A methionine on the surface of the target, a bacterial HEPN domain-containing protein, sits at the heart of this site, in a hydrophobic strip bordered by charged side chains.

Target: MADLEQARSMLRMAYKDFNALIGMQENSLFADEIFGLHVQQAVEKALKAWLCVNEDIYPLTHELARLLVLLENHGADVEKFWPLVQFTMFAVQARYEEGISDLDEPINRAIEIENVRELLTHVEQRIAA

Starting 63-residue minibinder: MIDYEKLSDEELYEVLRSGEPNLPAYSELYRREAGAKDPEERKRLAEELAEIFAEHEAREAAQ

Predicted structure:
Amino acid sequence: MADLEQARSMLRMAYKDFNALIGMQENSLFADEIFGLHVQQAVEKALKAWLCVNEDIYPLTHELARLLVLLENHGADVEKFWPLVQFTMFAVQARYEEGISDLDEPINRAIEIENVRELLTHVEQRIAA
Amino acid sequence: MIDYEKLSDEELYEVLRSGEPNLPAYSELYRREAGAKDPEERKRLAEELAEIFAEHEAREAAQ
Repeated sequence: MADLEQARSMLRMAYKDFNALIGMQENSLFADEIFGLHVQQAVEKALKAWLCVNEDIYPLTHELARLLVLLENHGADVEKFWPLVQFTMFAVQARYEEGISDLDEPINRAIEIENVRELLTHVEQRIAA
Repeated sequence: MIDYEKLSDEELYEVLRSGEPNLPAYSELYRREAGAKDPEERKRLAEELAEIFAEHEAREAAQ
């Protein structure tokens, strides 16, 4: 049974993380690992909202790939969102402050904001359908 | 300096399971996960990484 109330609540919380991304976009005071953590949080909540629409039980996990695999198992086309699984690393990194991700490439914040927006918009459409 | 990009998935799993969390090894595996196209490889990587992370969380909770 779809739980649209829970889906809307999760999506609303995902938008709070998304709004944080917007606020950090042009502000170098925010480290990339903080930006990346909020990407992970927004994506996690959006995928859980999407699972609620599909009547799926979702695990308590930060592993974005597990959530996408569950969606794919129910027929969702997740291919364009798959690259976002890379952001799971920032949730892992947040638990081990002495380790720094040595992803030497800076995050392209504008691109990732658009990737997250596309996911959020997609989930909104699934809820409205 | 270890070049984690040259290690196999299995070697990276051993690095992560043999001791303390190793962020470069995690980072390389998540990069491979994001680039994987084969559904079976995607599922395998997702399951192994989730299992390793859960093992680390359980170890820390026991301390």

The binder's helix 2 lies across that methionine, target M89, and its neighbours V85, T88 and V92, while helix 3 reaches target E63, R66, E79 and R95. Below, residues numbered above 60 are the target's and the rest are the binder's. All structures and outcomes here are computed, and no experiment supports the verdicts on binding.

## Mutant 1: both helices

The replacements are Y30L, A50G, F53V and E57L. Y30 hydrogen-bonds to target E63 and covers T88, M89 and V92; A50 meets E63 and R66; F53 rests on V92, R95 and Y96; E57 pairs with R95.

The result is a predicted loss, so the starting design remains the incumbent. L30 keeps T88 and M89, but the other new residues only graze the target, and L23, Y26 and S27 leave M89. Smaller side chains probably underfill the interface.

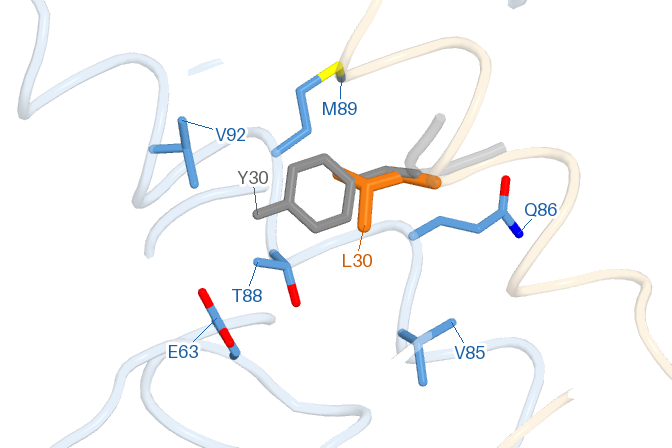
Y30L near target E63, T88 and M89, with the old side chain gray, the new one orange and target residues blue. Only one of the repeated predictions is pictured each time, with dashes for its possible hydrogen bonds; the description keeps to bonds found in a majority of the models.

## Mutant 2: positions 33 and 56

E33L changes a helix 2 glutamate lying against target A65 and V85, with a backbone hydrogen bond to W82. H56E changes a helix 3 histidine that skims Y96.

The pair is predicted to be beneficial and becomes the incumbent. L33 nestles against W82 and V85, E56 hydrogen-bonds to Y96, and binder R42 and K43 pick up E72 and N73 respectively. Leucine plausibly suits this greasy patch better than a carboxylate, though either replacement could be responsible.

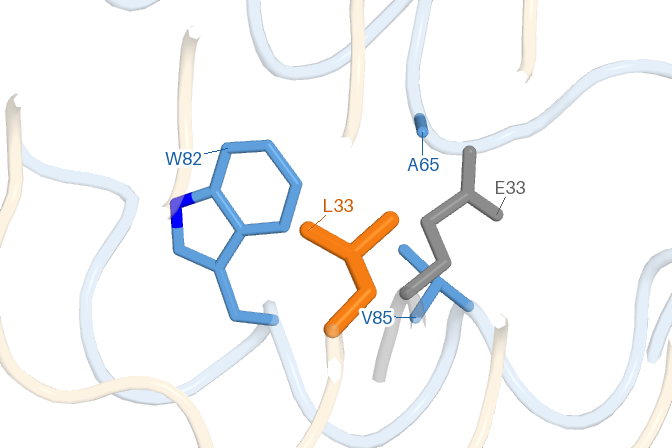
E33L beside target A65, W82 and V85.

## Mutant 3: adjacent turns

Y30K and A34V alter helix 2, where Y30 contacts target E63, V85, T88 and M89, and A34 meets P83 and Q86.

A large predicted loss follows, and the binder can no longer be placed reliably. Burying a charge, or crowding position 34 with a branched side chain, could explain it.

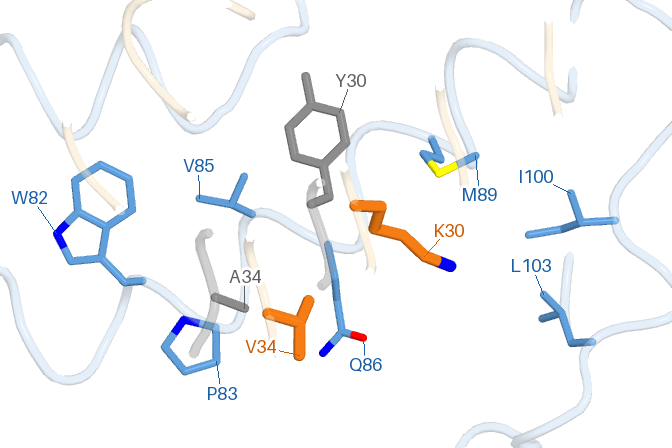
Y30K and A34V near target P83, V85, Q86 and M89.

## Mutant 4: positions 23 and 42

L23Q replaces a helix 2 leucine touching target M89, Y96 and I100. R42K replaces a helix 3 arginine that lies on W82 and bridges E72 and E79.

This is predicted to be strongly damaging. Q23 contacts M89 and Q93, while K42 keeps W82 and E79 but loses E72. Reduced hydrophobic cover and lysine's smaller charged group may both contribute.

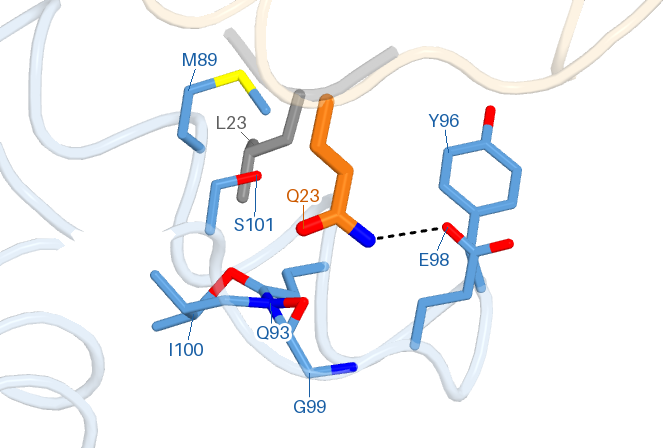
L23Q among target M89, Q93, Y96 and I100.

## Mutant 5: helix 2 and position 60

Here L23H, Y26E, A34I and E60L come together. L23 and Y26 share target M89 and Y96, A34 meets P83 and Q86, and E60 leans on R95.

The set is predicted to be highly deleterious, leaving no trustworthy binding mode. I suspect the polar groups facing M89, but cannot separate them from the rest.

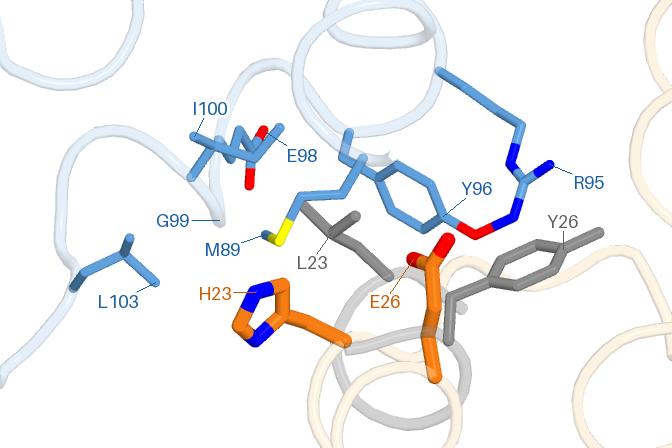
L23H and Y26E near target M89, Y96 and I100.

## Mutant 6: positions 23, 24, 30 and 53

L23A and P24K alter residues touching target M89, Y96, I100 and L103. Y30L and F53V remove rings that both contact E63 and T88.

The predicted loss is large. A23 keeps Y96 and finds E98 but leaves M89 and I100, L30 lacks the E63 hydrogen bond, and K24 and V53 make only glancing contact. Lost packing is the likely cause.

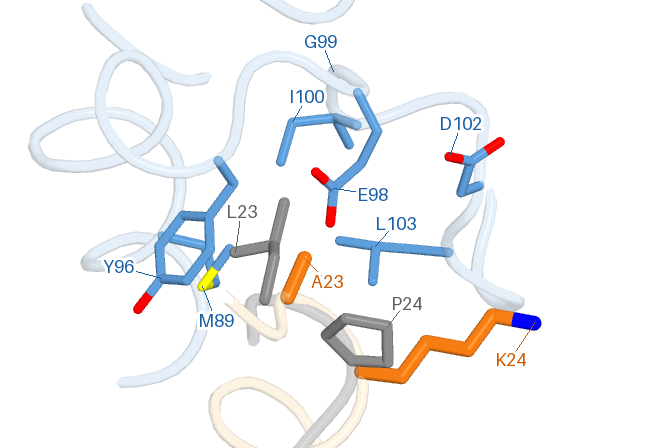
L23A and P24K near target Y96, E98, I100 and L103.

## Mutant 7: positions 23, 34, 52 and 57

L23A now accompanies A34S, I52F and E57L. L23 covers target M89, Y96 and I100, A34 meets P83 and Q86, I52 has no stable partner, and E57 pairs with R95.

Together they are predicted to be severely damaging. A23 touches only G99 and I100, S34 sits loosely, and neither F52 nor L57 engages. Hydrophobic contact and a salt bridge seem to be surrendered for little return.

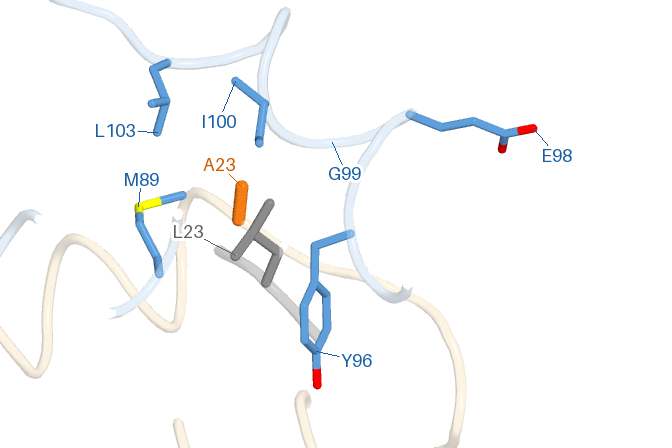
L23A beside target M89, G99 and I100.

## Mutant 8: the loop and helix 3

P21L changes a loop proline resting on target Y96, and E47D shortens a helix 3 glutamate with no lasting contact.

The outcome is a predicted loss. L21 still meets Y96 and D47 brushes V69, but binder L23 loses Y96 and K43 loses N73. These indirect changes may matter; the local contacts explain little.

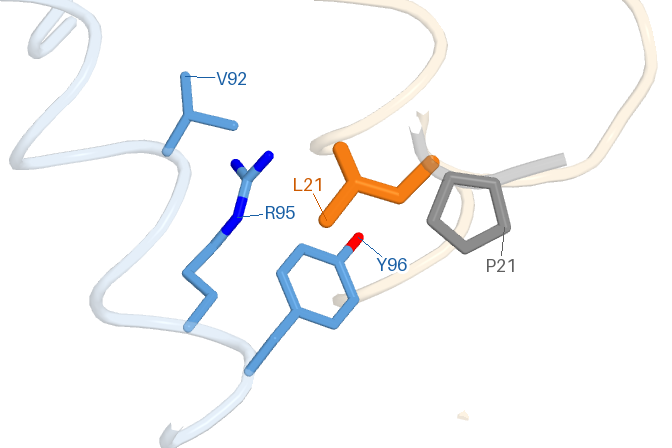
P21L near target V92, R95 and Y96.

## Mutant 9: the loop and position 53

P21L is paired with F53R. The proline touches target Y96, and the phenylalanine lies on E63, T88 and V92.

This is predicted to be neutral, and the incumbent stays. L21 contacts Y96 and E98, and R53 forms a salt bridge with E63 while retaining V92. Binder L23 slips off Y96 and I100, perhaps cancelling any benefit.

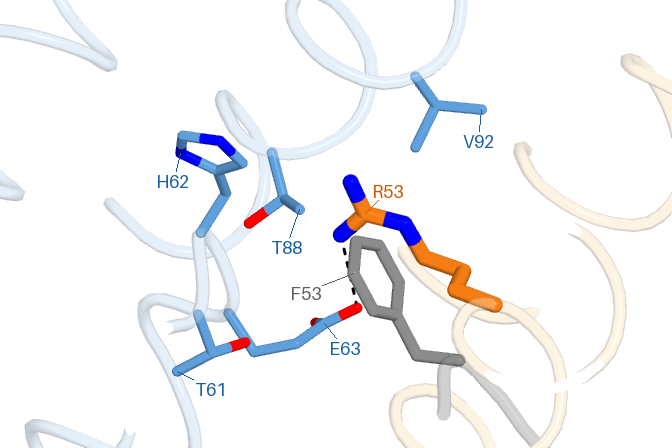
F53R beside target E63, T88 and V92.

## Mutant 10: positions 23, 26, 53 and 57

L23V and Y26I alter the residues sharing target M89 and Y96. F53Y adds a hydroxyl near E63, T88 and V92, and E57D shortens the partner of R95.

The combination brings a large predicted loss. Y53 and D57 preserve their contacts, whereas V23 and I26 both leave M89, which points to helix 2 as the likelier source.

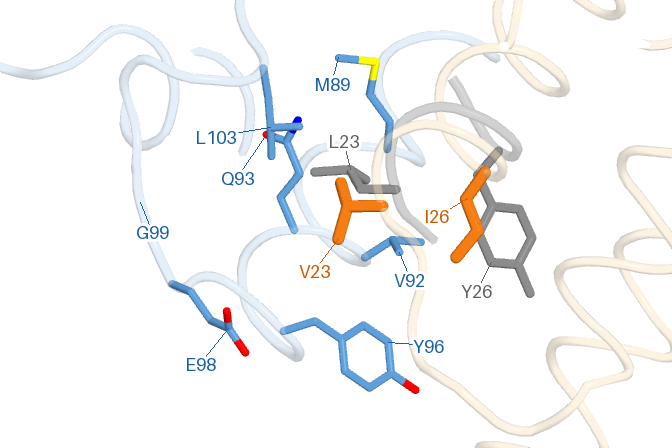
L23V and Y26I near target M89, V92, Q93 and Y96.

## Mutant 11: two methionines

Y30M replaces the ring over target E63, V85, T88 and M89, and A34M lengthens the residue against P83 and Q86.

They are predicted to be strongly deleterious, and no dependable complex emerges. Hydrophobicity alone seems insufficient: a flexible chain may mimic the ring poorly, or position 34 may lack room.

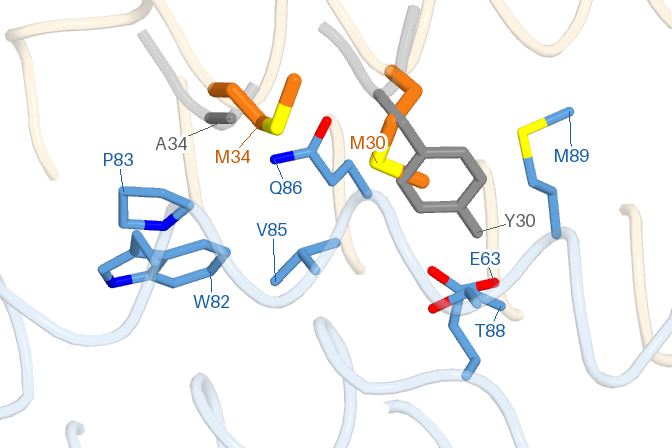
Y30M and A34M near target E63, P83, Q86 and M89.

## Mutant 12: positions 21, 47, 53 and 57

P21L, E47D and F53R return with E57A. In the incumbent, P21 touches target Y96, E47 is unpartnered, F53 covers E63, T88 and V92, and E57 pairs with R95.

This is a predicted gain, and all four enter the new incumbent. L21 keeps Y96, and salt bridges join D47 to R66, R53 to E63 and K37 to E79. A57 releases R95, and Y30 releases E63. Since the first three replacements gave no gain in pairs, the benefit probably depends on the combination, perhaps through helix 3 settling where its charges match better.

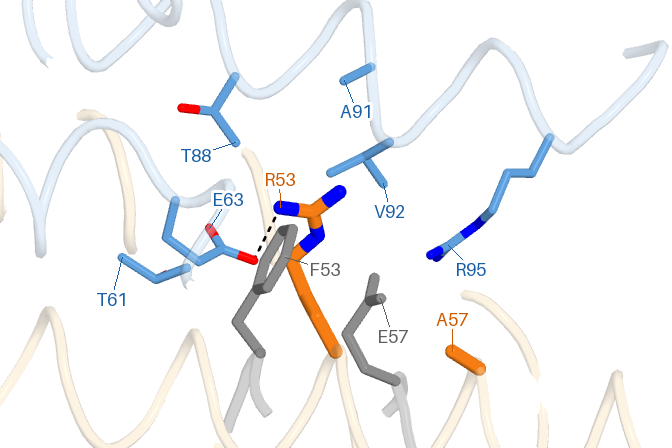
F53R and E57A near target E63, V92 and R95.

## Mutant 13: positions 27 and 53

S27A changes a serine against target M89, and R53V removes the arginine spanning E63 and V92.

The mutant is predicted to be very damaging. A27 still contacts M89, but V53 hardly reaches its neighbours, and the K37–E79 and R42–E72 bridges also open. Losing arginine's length and charge is the more plausible cause.

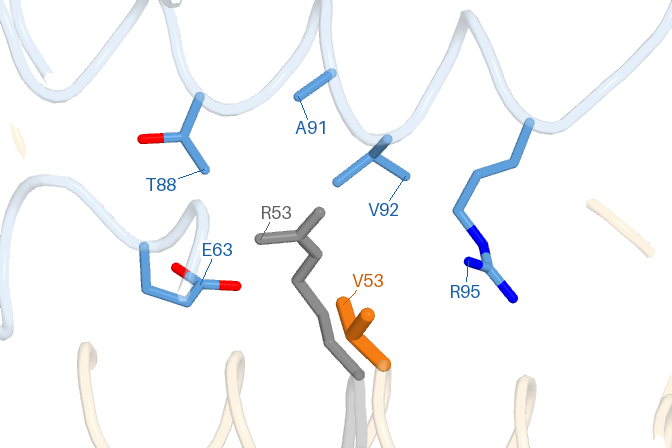
R53V beside target E63 and V92.

## Mutant 14: positions 30 and 60

Y30D replaces the ring on target T88 and M89, while E60P changes a late helix 3 residue that grazes R95 and Y96.

A large predicted loss results, with the binder's placement uncertain. Aspartate is probably costly to bury here, and proline may fray the helix.

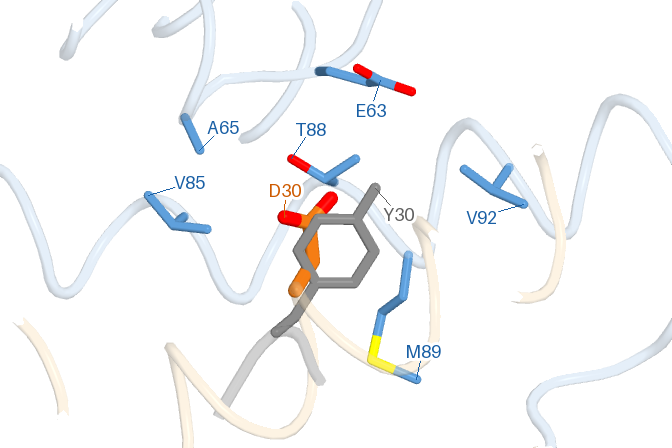
Y30D near target E63, T88 and M89.

## Mutant 15: across the interface

The replacements are L23N, L33E, R42K and R53N. L23 touches target M89 and Q93, and L33 touches A65, W82 and V85; R42 bridges E72 and E79, and R53 bridges E63.

These are predicted to be severely deleterious, and no convincing arrangement is found. Hydrophobic packing and charge pairing presumably suffer together.

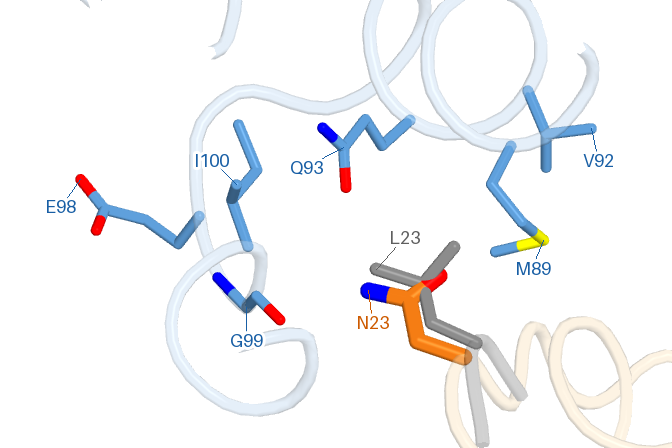
L23N, laid onto the earlier design's pose, near target M89 and Q93.

## Mutant 16: positions 29, 30, 50 and 53

L29F, at a position without stable target contact, joins Y30L, A50G and R53V. Y30 covers T88 and M89, A50 meets E63 and R66, and R53 spans E63 and V92.

Again the predicted loss is large. F29 stays unengaged and L30 keeps its partners, but G50 and V53 merely skim the surface. Helix 3 probably loses its grip, and glycine may also destabilize it.

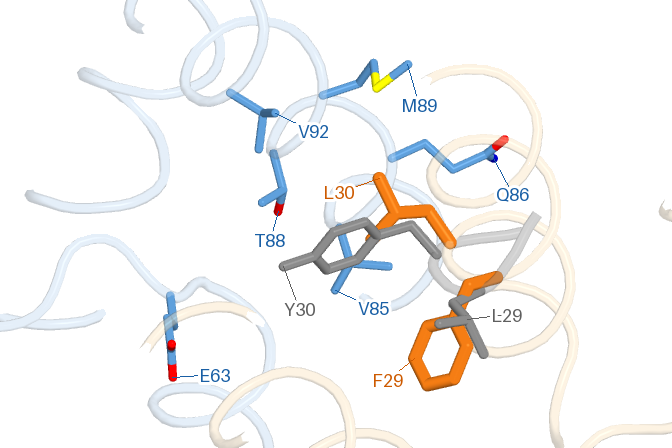
Y30L and L29F near target V85, T88 and M89.

## Mutant 17: two aromatic replacements

L21F enlarges the loop residue on target Y96, and Y30H puts a smaller ring where tyrosine covers T88 and M89.

The pair is predicted to be strongly damaging. Yet F21 adds V92, and H30 keeps its packing and hydrogen-bonds to E63. Local contacts do not explain the result, though the loss of the K37–E79 and D47–R66 bridges might.

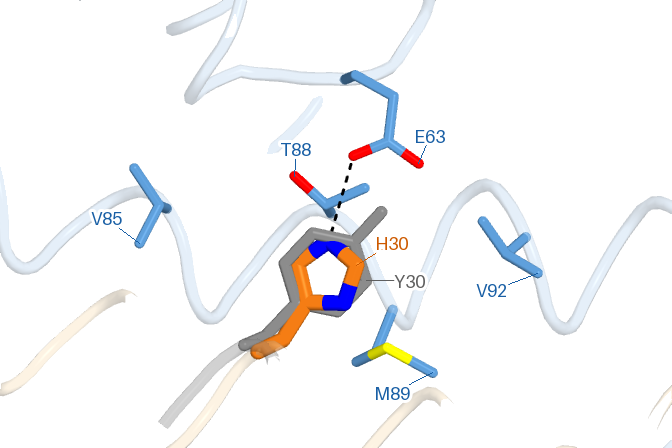
Y30H beside target E63, T88 and M89.

## Mutant 18: positions 23, 30, 34 and 53

L23A and Y30L trim residues on target M89, A34S adds a hydroxyl beside Q86, and R53V removes the charged partner of E63.

They produce a large predicted loss. A23 disengages, L30 lies on Q86, T88 and M89, and V53 touches E63 without a salt bridge. A new hydrogen bond from S34 to Q86 apparently cannot compensate.

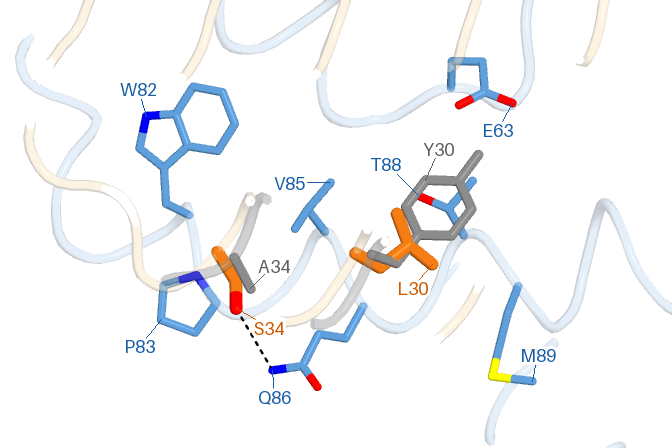
Y30L and A34S near target Q86, T88 and M89.

## Mutant 19: positions 30, 33, 50 and 53

Y30T and L33I alter residues covering target T88 and M89, and A65, W82 and V85, respectively. A50H and R53Q alter the neighbours of E63.

This is predicted to be highly deleterious. T30 shifts to V85 and Q86, I33 keeps only W82, and H50 hydrogen-bonds to E63, which Q53 touches without pairing charges. The β-branched residues may fit helix 2 poorly, compounding the lost salt bridge.

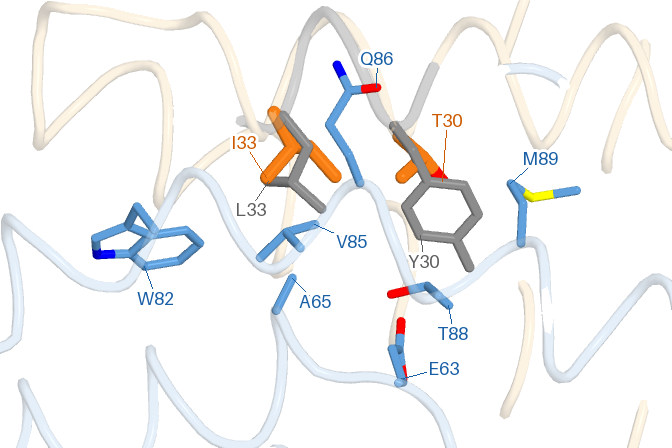
Y30T and L33I near target W82, V85, Q86 and M89.

## What the target wants

The best design is mutant 12, a large predicted gain over the start with a confidently modelled interface. It carries P21L, E33L, E47D, F53R, H56E and E57A.

Final sequence: MIDYEKLSDEELYEVLRSGELNLPAYSELYRRLAGAKDPEERKRLADELAEIRAEEAAREAAQ

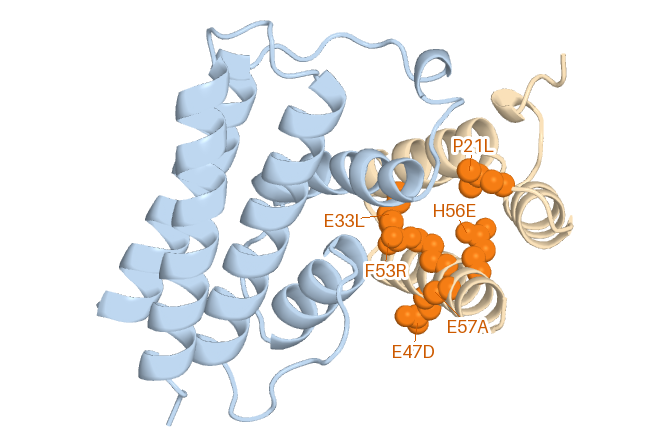
The final complex, with the target pale blue, the binder pale orange and side chains that differ from the start as orange spheres.

The predictions favor a hydrophobic helix 2 face, with L23, Y26 and Y30 around target M89, leucine at 33 against A65, W82 and V85, and a small alanine at 34 beside Q86. Around it they favor complementary charges: binder K37 and R42 toward target E79, R42 also toward E72, D47 toward R66, and R53 toward E63. Position 53 appears to need enough bulk to pack on V92, and position 50 does best as alanine, while the salt bridge to R95 is dispensable in the final context.

The predictions disfavor shrinking or adding polarity to the large residues around M89, enlarging A34, and putting valine at 53. Every mutant that replaces L23 or Y30 is a predicted loss, even when new hydrogen bonds appear. No replacement is tested alone, however, so these preferences are inferences from combinations.